Side-chain requirements for a minibinder to a Hymenobacter DUF1018 protein

The site on this DUF1018 domain-containing protein from Hymenobacter posed a problem of mixed chemistry. Exposed leucine, valine and aromatic side chains lay among lysines, arginines and glutamates, so a binder had to cover nonpolar surface without stranding the charges beside it. A helical minibinder of 74 residues was edited against this site, each variant being compared with the best design so far, called the reference. All structures and changes in binding came from computation, not experiment.

Target sequence: MNPIQPAQLKVLHLLLKECDLVEMKTTLVGSFTSHRATSSKDMTEYEAQCLVDYLKAEHNGRCKKMRGKIIHYLTLLGYVLNDQTPDWRRINEFVKAIGSNNPRKVQLNFLYHSELPKVVSQVEAMYKHEIKRLKP

Starting binder and initial reference: MTVEELLREMKKGPDNLIDLVDLYMEVEEVARQNPSEEEKKEIKKEVEKLLKKSGKDFFDELKEIEKEIEEEDE

Co-folded model of the target and the binder:
């Protein structure tokens, strides 16, 4: 029997915030403790790791969809290599230079879940504008 | 994970938030294994490098979360 570790507790709360699941904490703790507990501090190390792993996967899934849209629109706008695969160098230079939608000037994969929707909207708008310009 | 393995992973650097989470948890796990004073110094050195490059916002958020947990009387 090992109790939840301090690092697990902090990471658990970070991931809940990044997944927009803070309101679901009590429910998730209950599910992962077979309804024994309602507080994260009462989880075992094993139970907490399972929940952390679940939240890591949830975060990745949520962000992957939005990052995929950003990449998709940028490749449609010509951010590709000669073989038509994404030009990651140019994509990340664009993302870092976005200004107010990325004030931290980080690469695409370091954008938080909360930051991604604004970038998606910006590249989507850029693509739609370019399509209208080309089809009078 | 050993101290040497951890140091190698830290020198590669993270590519995303989840990599940062994984590195943080491994640092805490290795710290619980009572590393030598030399090993502790090397780990601290690599953490400081990470803070300078790309990790500062992550660790600042963890500090804020620690305060929130303590205030939340759970």
């Amino acid at each position: 029997m090992n109790p939840i570790q301090p690092a697990q507790l902090k990471v658990l709360h970070l991931l809940l915030k990044e997944c927009d699941l803070v309101e679901m904490k009590t429910t998730l703790v209950g599910s992962f403790t077979s309804h024994r507990a309602t507080s994260s501090k009462d989880m075992t190390e094993y139970e907490a790791q399972c929940l952390v792993d679940y939240l890591k996967a949830e975060h990745n899934g949520r962000c992957k969809k939005m990052r995929g849209k950003i990449i998709h629109y940028l490749t449609l706008l010509g951010y590709v290599l000669n073989d038509q695969t994404p030009d990651w160098r140019r994509i990340n230079e664009f993302v870092k230079a976005i200004g107010s939608n990325n004030p931290r000037k980080v690469q695409l994969n370091f954008l938080y879940h909360s930051e991604l929707p604004k970038v998606v909207s910006q590249v989507e708008a850029m693509y739609k504008h370019e399509i209208k310009r080309l089809k009078p | 994970m050993t101290v040497e393995e951890l140091l190698r992973e830290m020198k590669k650097g993270p590519d995303n938030l989840i990599d940062l989470v994984d590195l943080y948890m491994e640092v805490e796990e290795v710290a619980r294994q009572n590393p030598s004073e030399e090993e502790k110094k090397e780990i601290k050195k690599e953490v400081e490098k990470l803070l300078k490059k790309s990790g500062k916002d992550f660790f600042d958020e963890l500090k804020e979360i620690e305060k929130e947990i303590e205030e939340e009387d759970e």

The first variant changed asparagine 16 to histidine and isoleucine 65 to threonine. The binder's loop residue Asn16 had touched target Asn109, while Ile65, in helix 4, lay against target Lys10, His13, Leu14 and Lys17. Predicted binding was essentially unchanged. His16 met target Phe110, and Thr65 kept His13 and Leu14, perhaps enough for a smaller branched residue to serve.

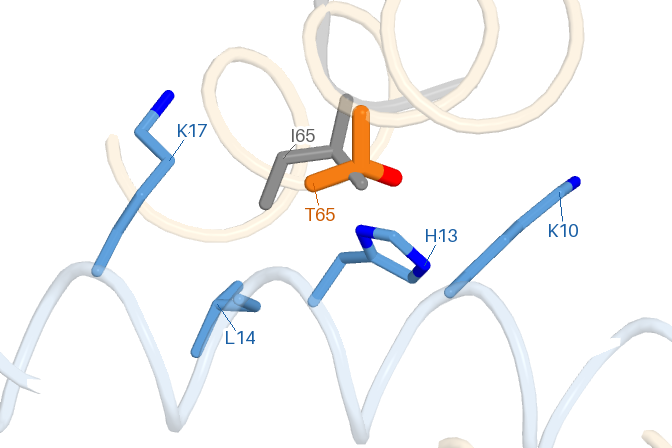
Isoleucine 65 to threonine beside target Lys10, His13, Leu14 and Lys17, with the old side chain gray, the new one orange and target residues blue. Dashes in these pictures mark polar contacts in a single prediction; the description keeps to bonds found in a majority of the models.

Asparagine 16 to methionine was paired with methionine 25 to serine. The asparagine had contacted target Asn109, and Met25, in helix 2, target Gln8 and Val11. The pair was predicted to destabilize the complex greatly. No reliable binding arrangement emerged, so lost nonpolar cover over Val11 was only a possible cause.

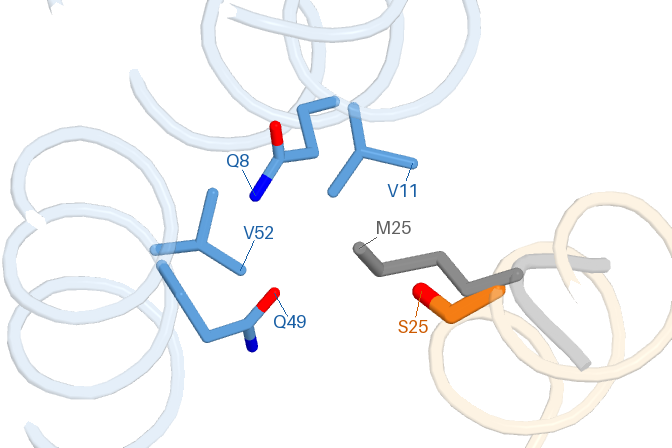
Methionine 25 to serine, laid onto the reference pose, near target Gln8 and Val11.

Another variant combined arginine 32 to tyrosine with glutamate 61 to alanine. Arg32 in helix 2 had touched target Gln5, and Glu61 in helix 4 had covered target Leu14 while pairing with Lys17. These edits were expected to hurt. Tyr32 only grazed target Pro6, and Ala61 scarcely reached Leu14 and could form no salt bridge, so either position could have been responsible.

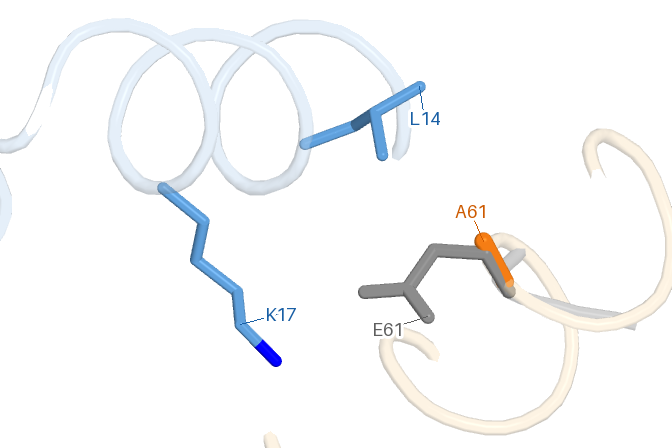
Glutamate 61 to alanine near target Leu14 and Lys17.

Isoleucine 18 to glutamate, tyrosine 24 to phenylalanine and leucine 62 to tryptophan came together. In helix 2, Ile18 had rested on target Lys56 and His59, and Tyr24 on Ala7 and Val11, with a hydrogen bond to Lys10. Leu62 in helix 4 had contacted target Lys10 and Leu14. A large destabilization was predicted. Glu18 left Lys56 and paired with target Arg67, Phe24 had no persistent partner, and Trp62 added Val11. The new contacts apparently failed to replace the original fit.

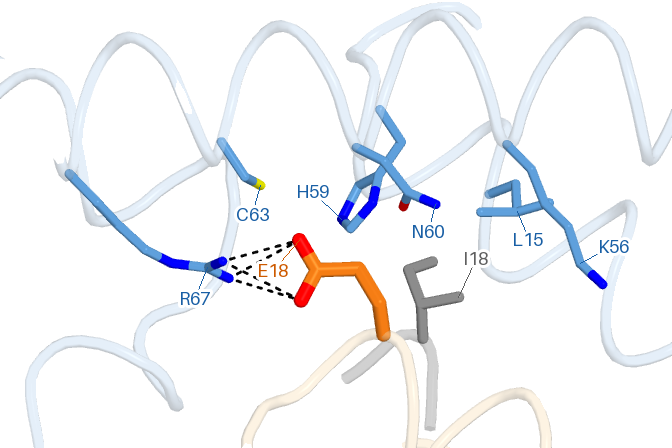
Isoleucine 18 to glutamate near target Lys56, His59, Asn60 and Arg67.

Asparagine 16 to aspartate was tested alone, at the loop's contact with target Asn109. It was expected neither to help nor to hurt. Asp16, almost identical in shape, kept that contact, suggesting that a negative charge was tolerated there.

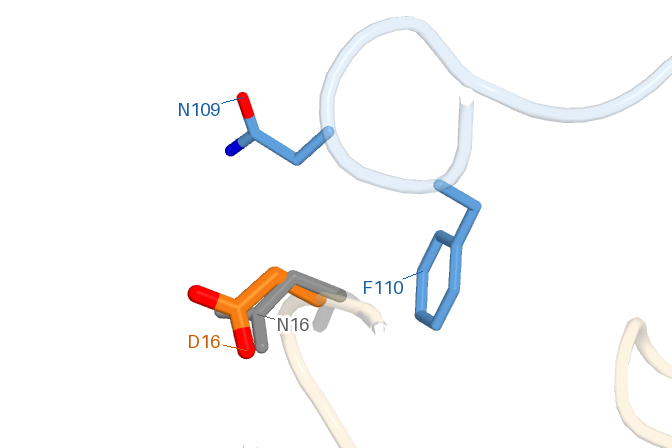
Asparagine 16 to aspartate beside target Asn109 and Phe110.

Helix 4 then received isoleucine 65 to threonine, glutamate 66 to tryptophan and glutamate 68 to aspartate. Ile65 had spanned the target helix from Lys10 to Lys17, with Glu66 and Glu68 forming salt bridges to those lysines, respectively. The combination was expected to hurt badly. Thr65 again held His13 and Leu14, and Asp68 still reached Lys17, but Trp66 lay across target Pro6, Leu9 and Lys10 without a compensating charge. Binder Tyr24 and Ile69 also lost Lys10, making that lysine's isolation a plausible cause.

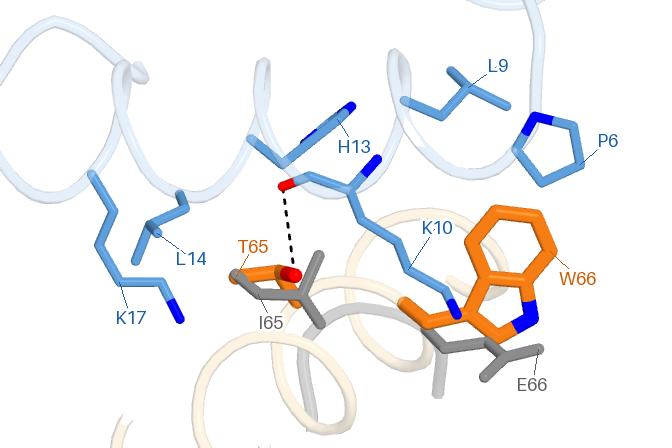
Isoleucine 65 to threonine and glutamate 66 to tryptophan near target Pro6, Leu9, Lys10, His13 and Leu14.

Proline 14 to tryptophan accompanied arginine 32 to glutamine and leucine 62 to aspartate. The loop proline had touched target Phe110, the arginine Gln5, and the leucine Lys10 and Leu14. The complex was predicted to be severely destabilized. Its geometry could not be modelled with confidence, although placing a carboxylate against Leu14 or removing the loop's rigid proline could each have been costly.

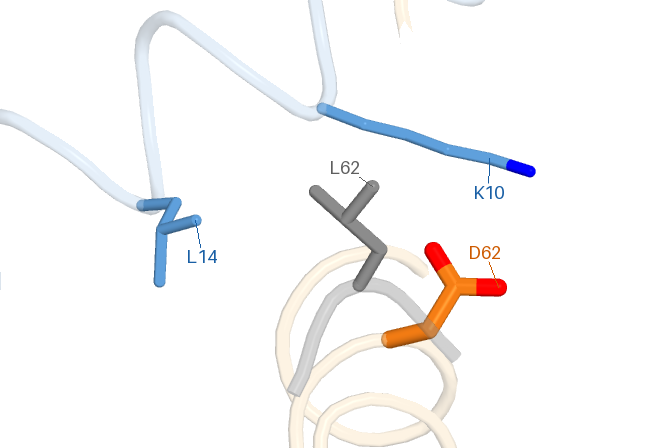
Leucine 62 to aspartate near target Lys10 and Leu14.

The next edits were aspartate 15 to glutamate, isoleucine 69 to valine and glutamate 74 to glutamine. Asp15 had brushed target Asn109 and Phe110, and Ile69 in helix 4 had contacted Leu9, Lys10 and His13. The terminal Glu74 had paired with target Lys25 and engaged Ser39, Ser40 and Lys41. Predicted stability stayed about level. Glu15 met Phe110, Val69 kept Leu9 and His13, and Gln74 disengaged, suggesting that the exposed tail's polar contacts were worth little.

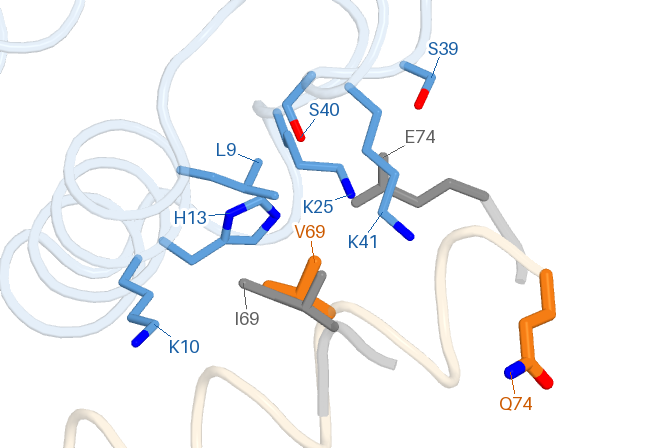
Isoleucine 69 to valine and glutamate 74 to glutamine near target Leu9, His13, Lys25 and Lys41.

Asparagine 16 to phenylalanine and isoleucine 18 to alanine replaced the residues touching target Asn109 and target Lys56 and His59, respectively. Together they were expected to hurt greatly. The binder shifted, with Phe16 against target Phe110 and Ala18 retaining only Lys56. Lost packing on His59 may have mattered, but so may the bulkier loop.

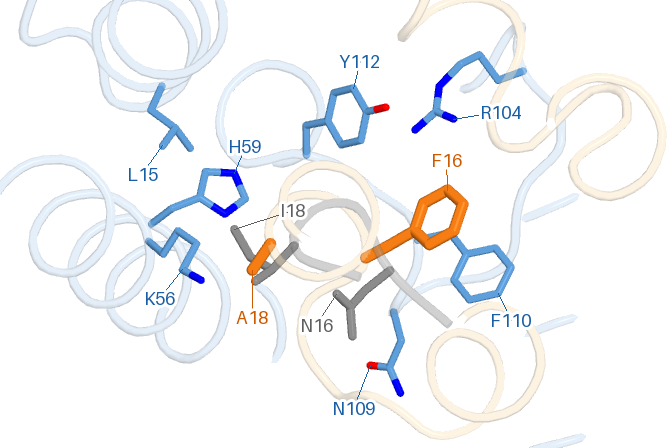
Asparagine 16 to phenylalanine and isoleucine 18 to alanine near target Lys56, His59, Asn109 and Phe110.

Glutamate 61 to arginine reversed the charge that had paired with target Lys17 beside Leu14. This edit was predicted to stabilize the complex, and the variant became the reference. Arg61 kept Leu14, reached target Tyr112 and formed salt bridges with Glu18 and Glu115. Its length and access to these acids probably outweighed its proximity to the positively charged target Arg104.

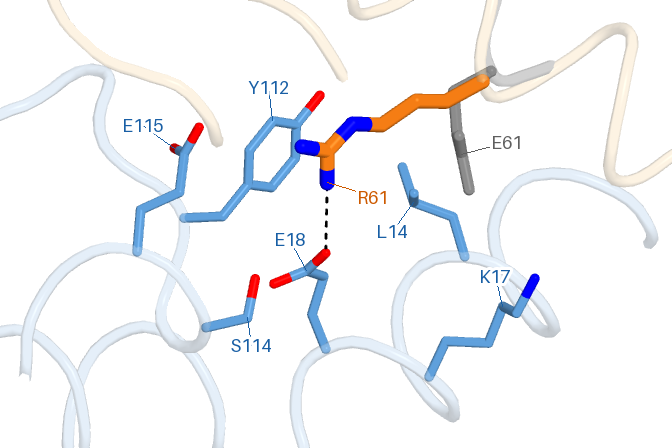
Glutamate 61 to arginine among target Leu14, Lys17, Glu18, Tyr112 and Glu115.

Leucine 17 to phenylalanine altered a helix 2 residue that lay on target Tyr112 and made a backbone hydrogen bond with Asn109. No appreciable change in binding was predicted. Phe17 kept both and added target Leu14, Leu15 and His59, but binder Arg61 lost Glu115, possibly offsetting the extra packing.

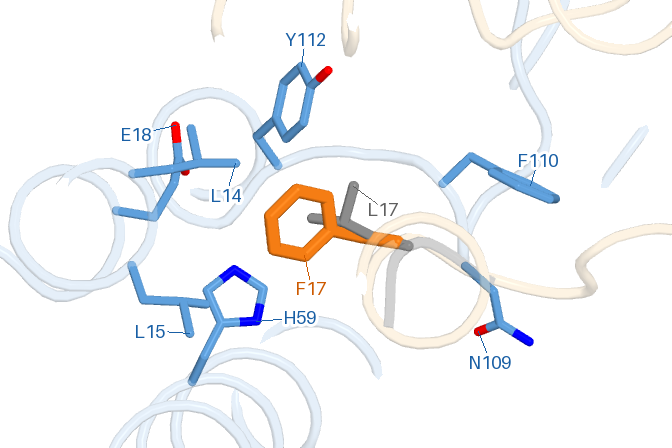
Leucine 17 to phenylalanine among target Leu14, Leu15, His59 and Tyr112.

Leucine 17 to phenylalanine, at the same Tyr112 and Asn109 contact, was repeated with lysine 44 to glutamate, a helix 3 position with no lasting target partner. The expected effect was again neutral. Phe17 packed as before, though without the backbone bond, and Glu44 remained uninvolved, which probably explained why its charge mattered little.

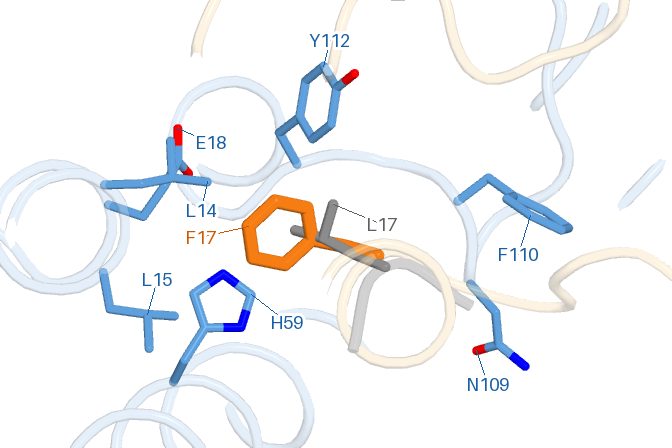
Leucine 17 to phenylalanine, in the variant with binder Glu44, near target Leu14, His59 and Tyr112.

Asparagine 16 to aspartate returned alongside serine 54 to tyrosine and glycine 55 to aspartate. Asn16 had touched target Asn109, Ser54 in helix 3 had barely reached Phe110, and the loop residue Gly55 had no regular partner. The set was expected to help and was carried forward. Asp16 kept Asn109, Tyr54 settled against Phe110, and Asp55 paired with target Arg104. Because Asp16 alone had been neutral, the new aromatic contact and salt bridge were the likelier contributors, though they were not separated.

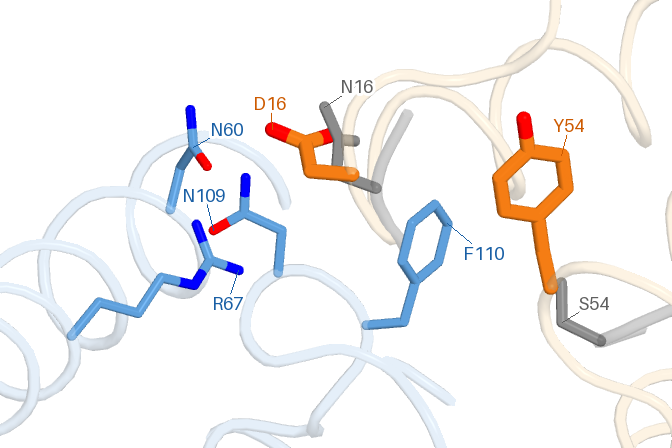
Asparagine 16 to aspartate and serine 54 to tyrosine near target Asn109 and Phe110.

Tyrosine 54 to tryptophan enlarged the ring lying against target Phe110. Destabilization of the complex was predicted. Trp54 still met Phe110, but binder Asp15 lost its hydrogen bond to target Asn109 and binder Ile18 lost His59, as though the larger ring had disturbed the neighboring fit.

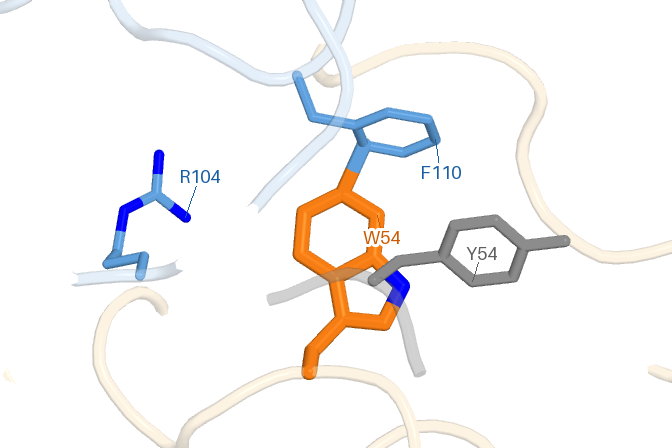
Tyrosine 54 to tryptophan near target Arg104 and Phe110.

Leucine 17 to tyrosine was combined with phenylalanine 58 to leucine. Leu17 had engaged target Tyr112 and Asn109, whereas Phe58 in helix 4 now only skimmed Leu14 and Tyr112. The pair was predicted to stabilize the complex and gave a new reference. Tyr17 kept its predecessor's contacts and added target Leu14, Glu18 and Phe110, while Leu58 made no steady contact. The smaller residue may have made room for the ring, but neither edit was tested alone.

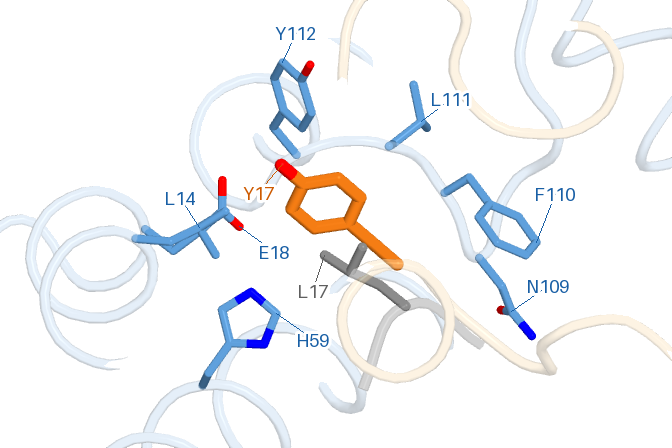
Leucine 17 to tyrosine among target Leu14, Glu18, Asn109, Phe110 and Tyr112.

Tyrosine 17 to phenylalanine and isoleucine 69 to valine followed. Tyr17 had occupied the patch around target Leu14, Glu18, Phe110 and Tyr112, and Ile69 had touched Leu9, Lys10, His13 and Lys41. Little difference in stability was expected. Phe17 exchanged Phe110 for target His59, and Val69 retained Leu9 and His13, suggesting that neither the hydroxyl nor the longer branch was essential.

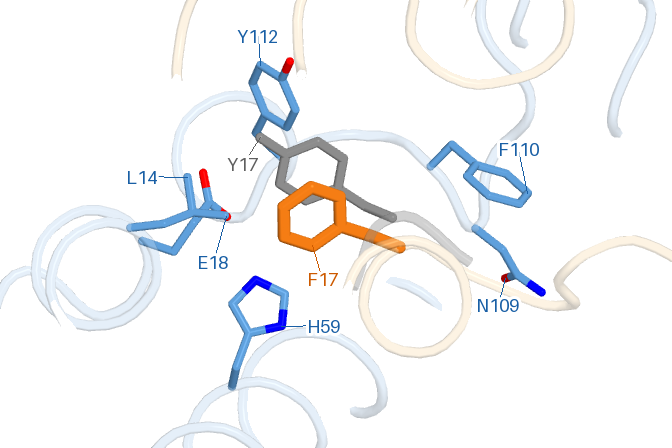
Tyrosine 17 to phenylalanine near target Leu14, Glu18, His59, Phe110 and Tyr112.

Glutamate 70 to glutamine neutralized a helix 4 residue in marginal contact with target Lys41. Predicted binding held steady. Gln70 was equally peripheral, and the acid had apparently contributed little.

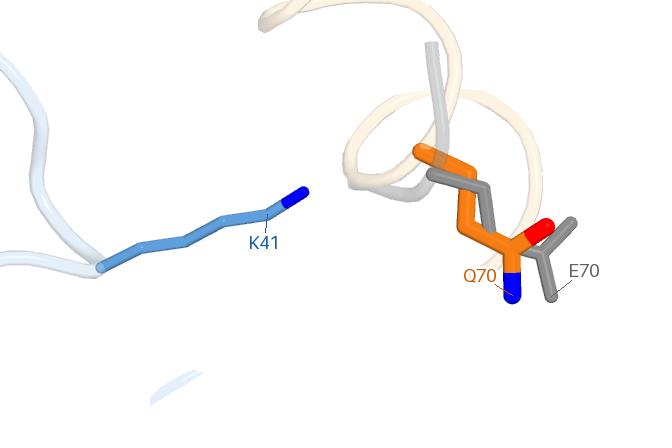
Glutamate 70 to glutamine near target Lys41.

Aspartate 15 to glutamate was tried with tyrosine 17 to phenylalanine and glutamate 74 to glutamine. Asp15 had a backbone hydrogen bond with target Asn109, Tyr17 lay in the Leu14 and Tyr112 patch, and Glu74 no longer had a consistent partner. These edits were expected to leave binding much as it was. Glu15 preserved the bond, Phe17 again traded Phe110 for His59, and Gln74 stayed free, so the main interactions seemed intact.

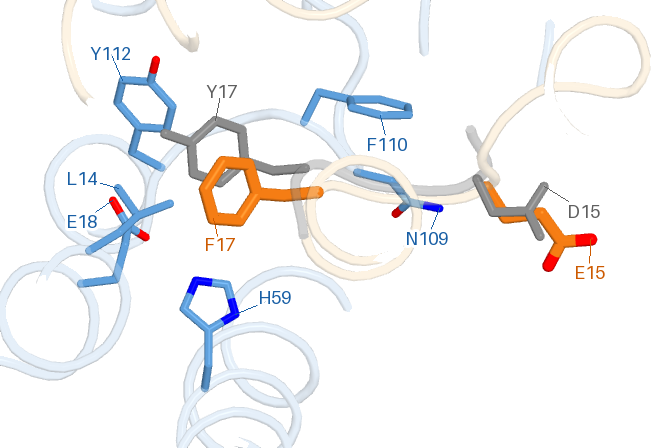
Tyrosine 17 to phenylalanine and aspartate 15 to glutamate near target Leu14, His59, Asn109, Phe110 and Tyr112.

The best design overall carried Asp16, Tyr17, Tyr54, Asp55, Leu58 and Arg61. It was predicted to form a far more stable complex than the starting binder, and its interface was modelled with confidence.

Final binder sequence: MTVEELLREMKKGPDDYIDLVDLYMEVEEVARQNPSEEEKKEIKKEVEKLLKKYDKDLFDRLKEIEKEIEEEDE

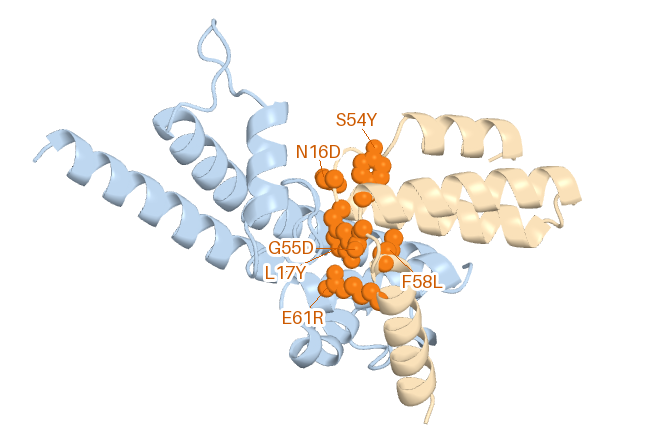
The final complex, with the target pale blue, the binder pale orange and side chains differing from the start as orange spheres.

The predictions favored a binder that joined the target's Leu14 helix to its Arg104 to Tyr112 loop. The clearest preferences were arginine at binder position 61, reaching target Glu18 and Tyr112, and tyrosine rather than tryptophan at 54, against Phe110. Aspartate at 55 facing target Arg104, and an aromatic ring at 17 with leucine at 58, were favored as parts of combinations. Grouped edits also suggested retaining binder Ile18 against target Lys56 and His59, Met25 over Val11, Leu62 rather than a charged or bulkier residue, and Glu66 opposite Lys10. Conservative edits at binder positions 15, 16, 69, 70 and 74 were tolerated. The predictions argued against stripping nonpolar cover from the target helices, leaving Lys10 unpaired, or adding large rings merely to gain contact.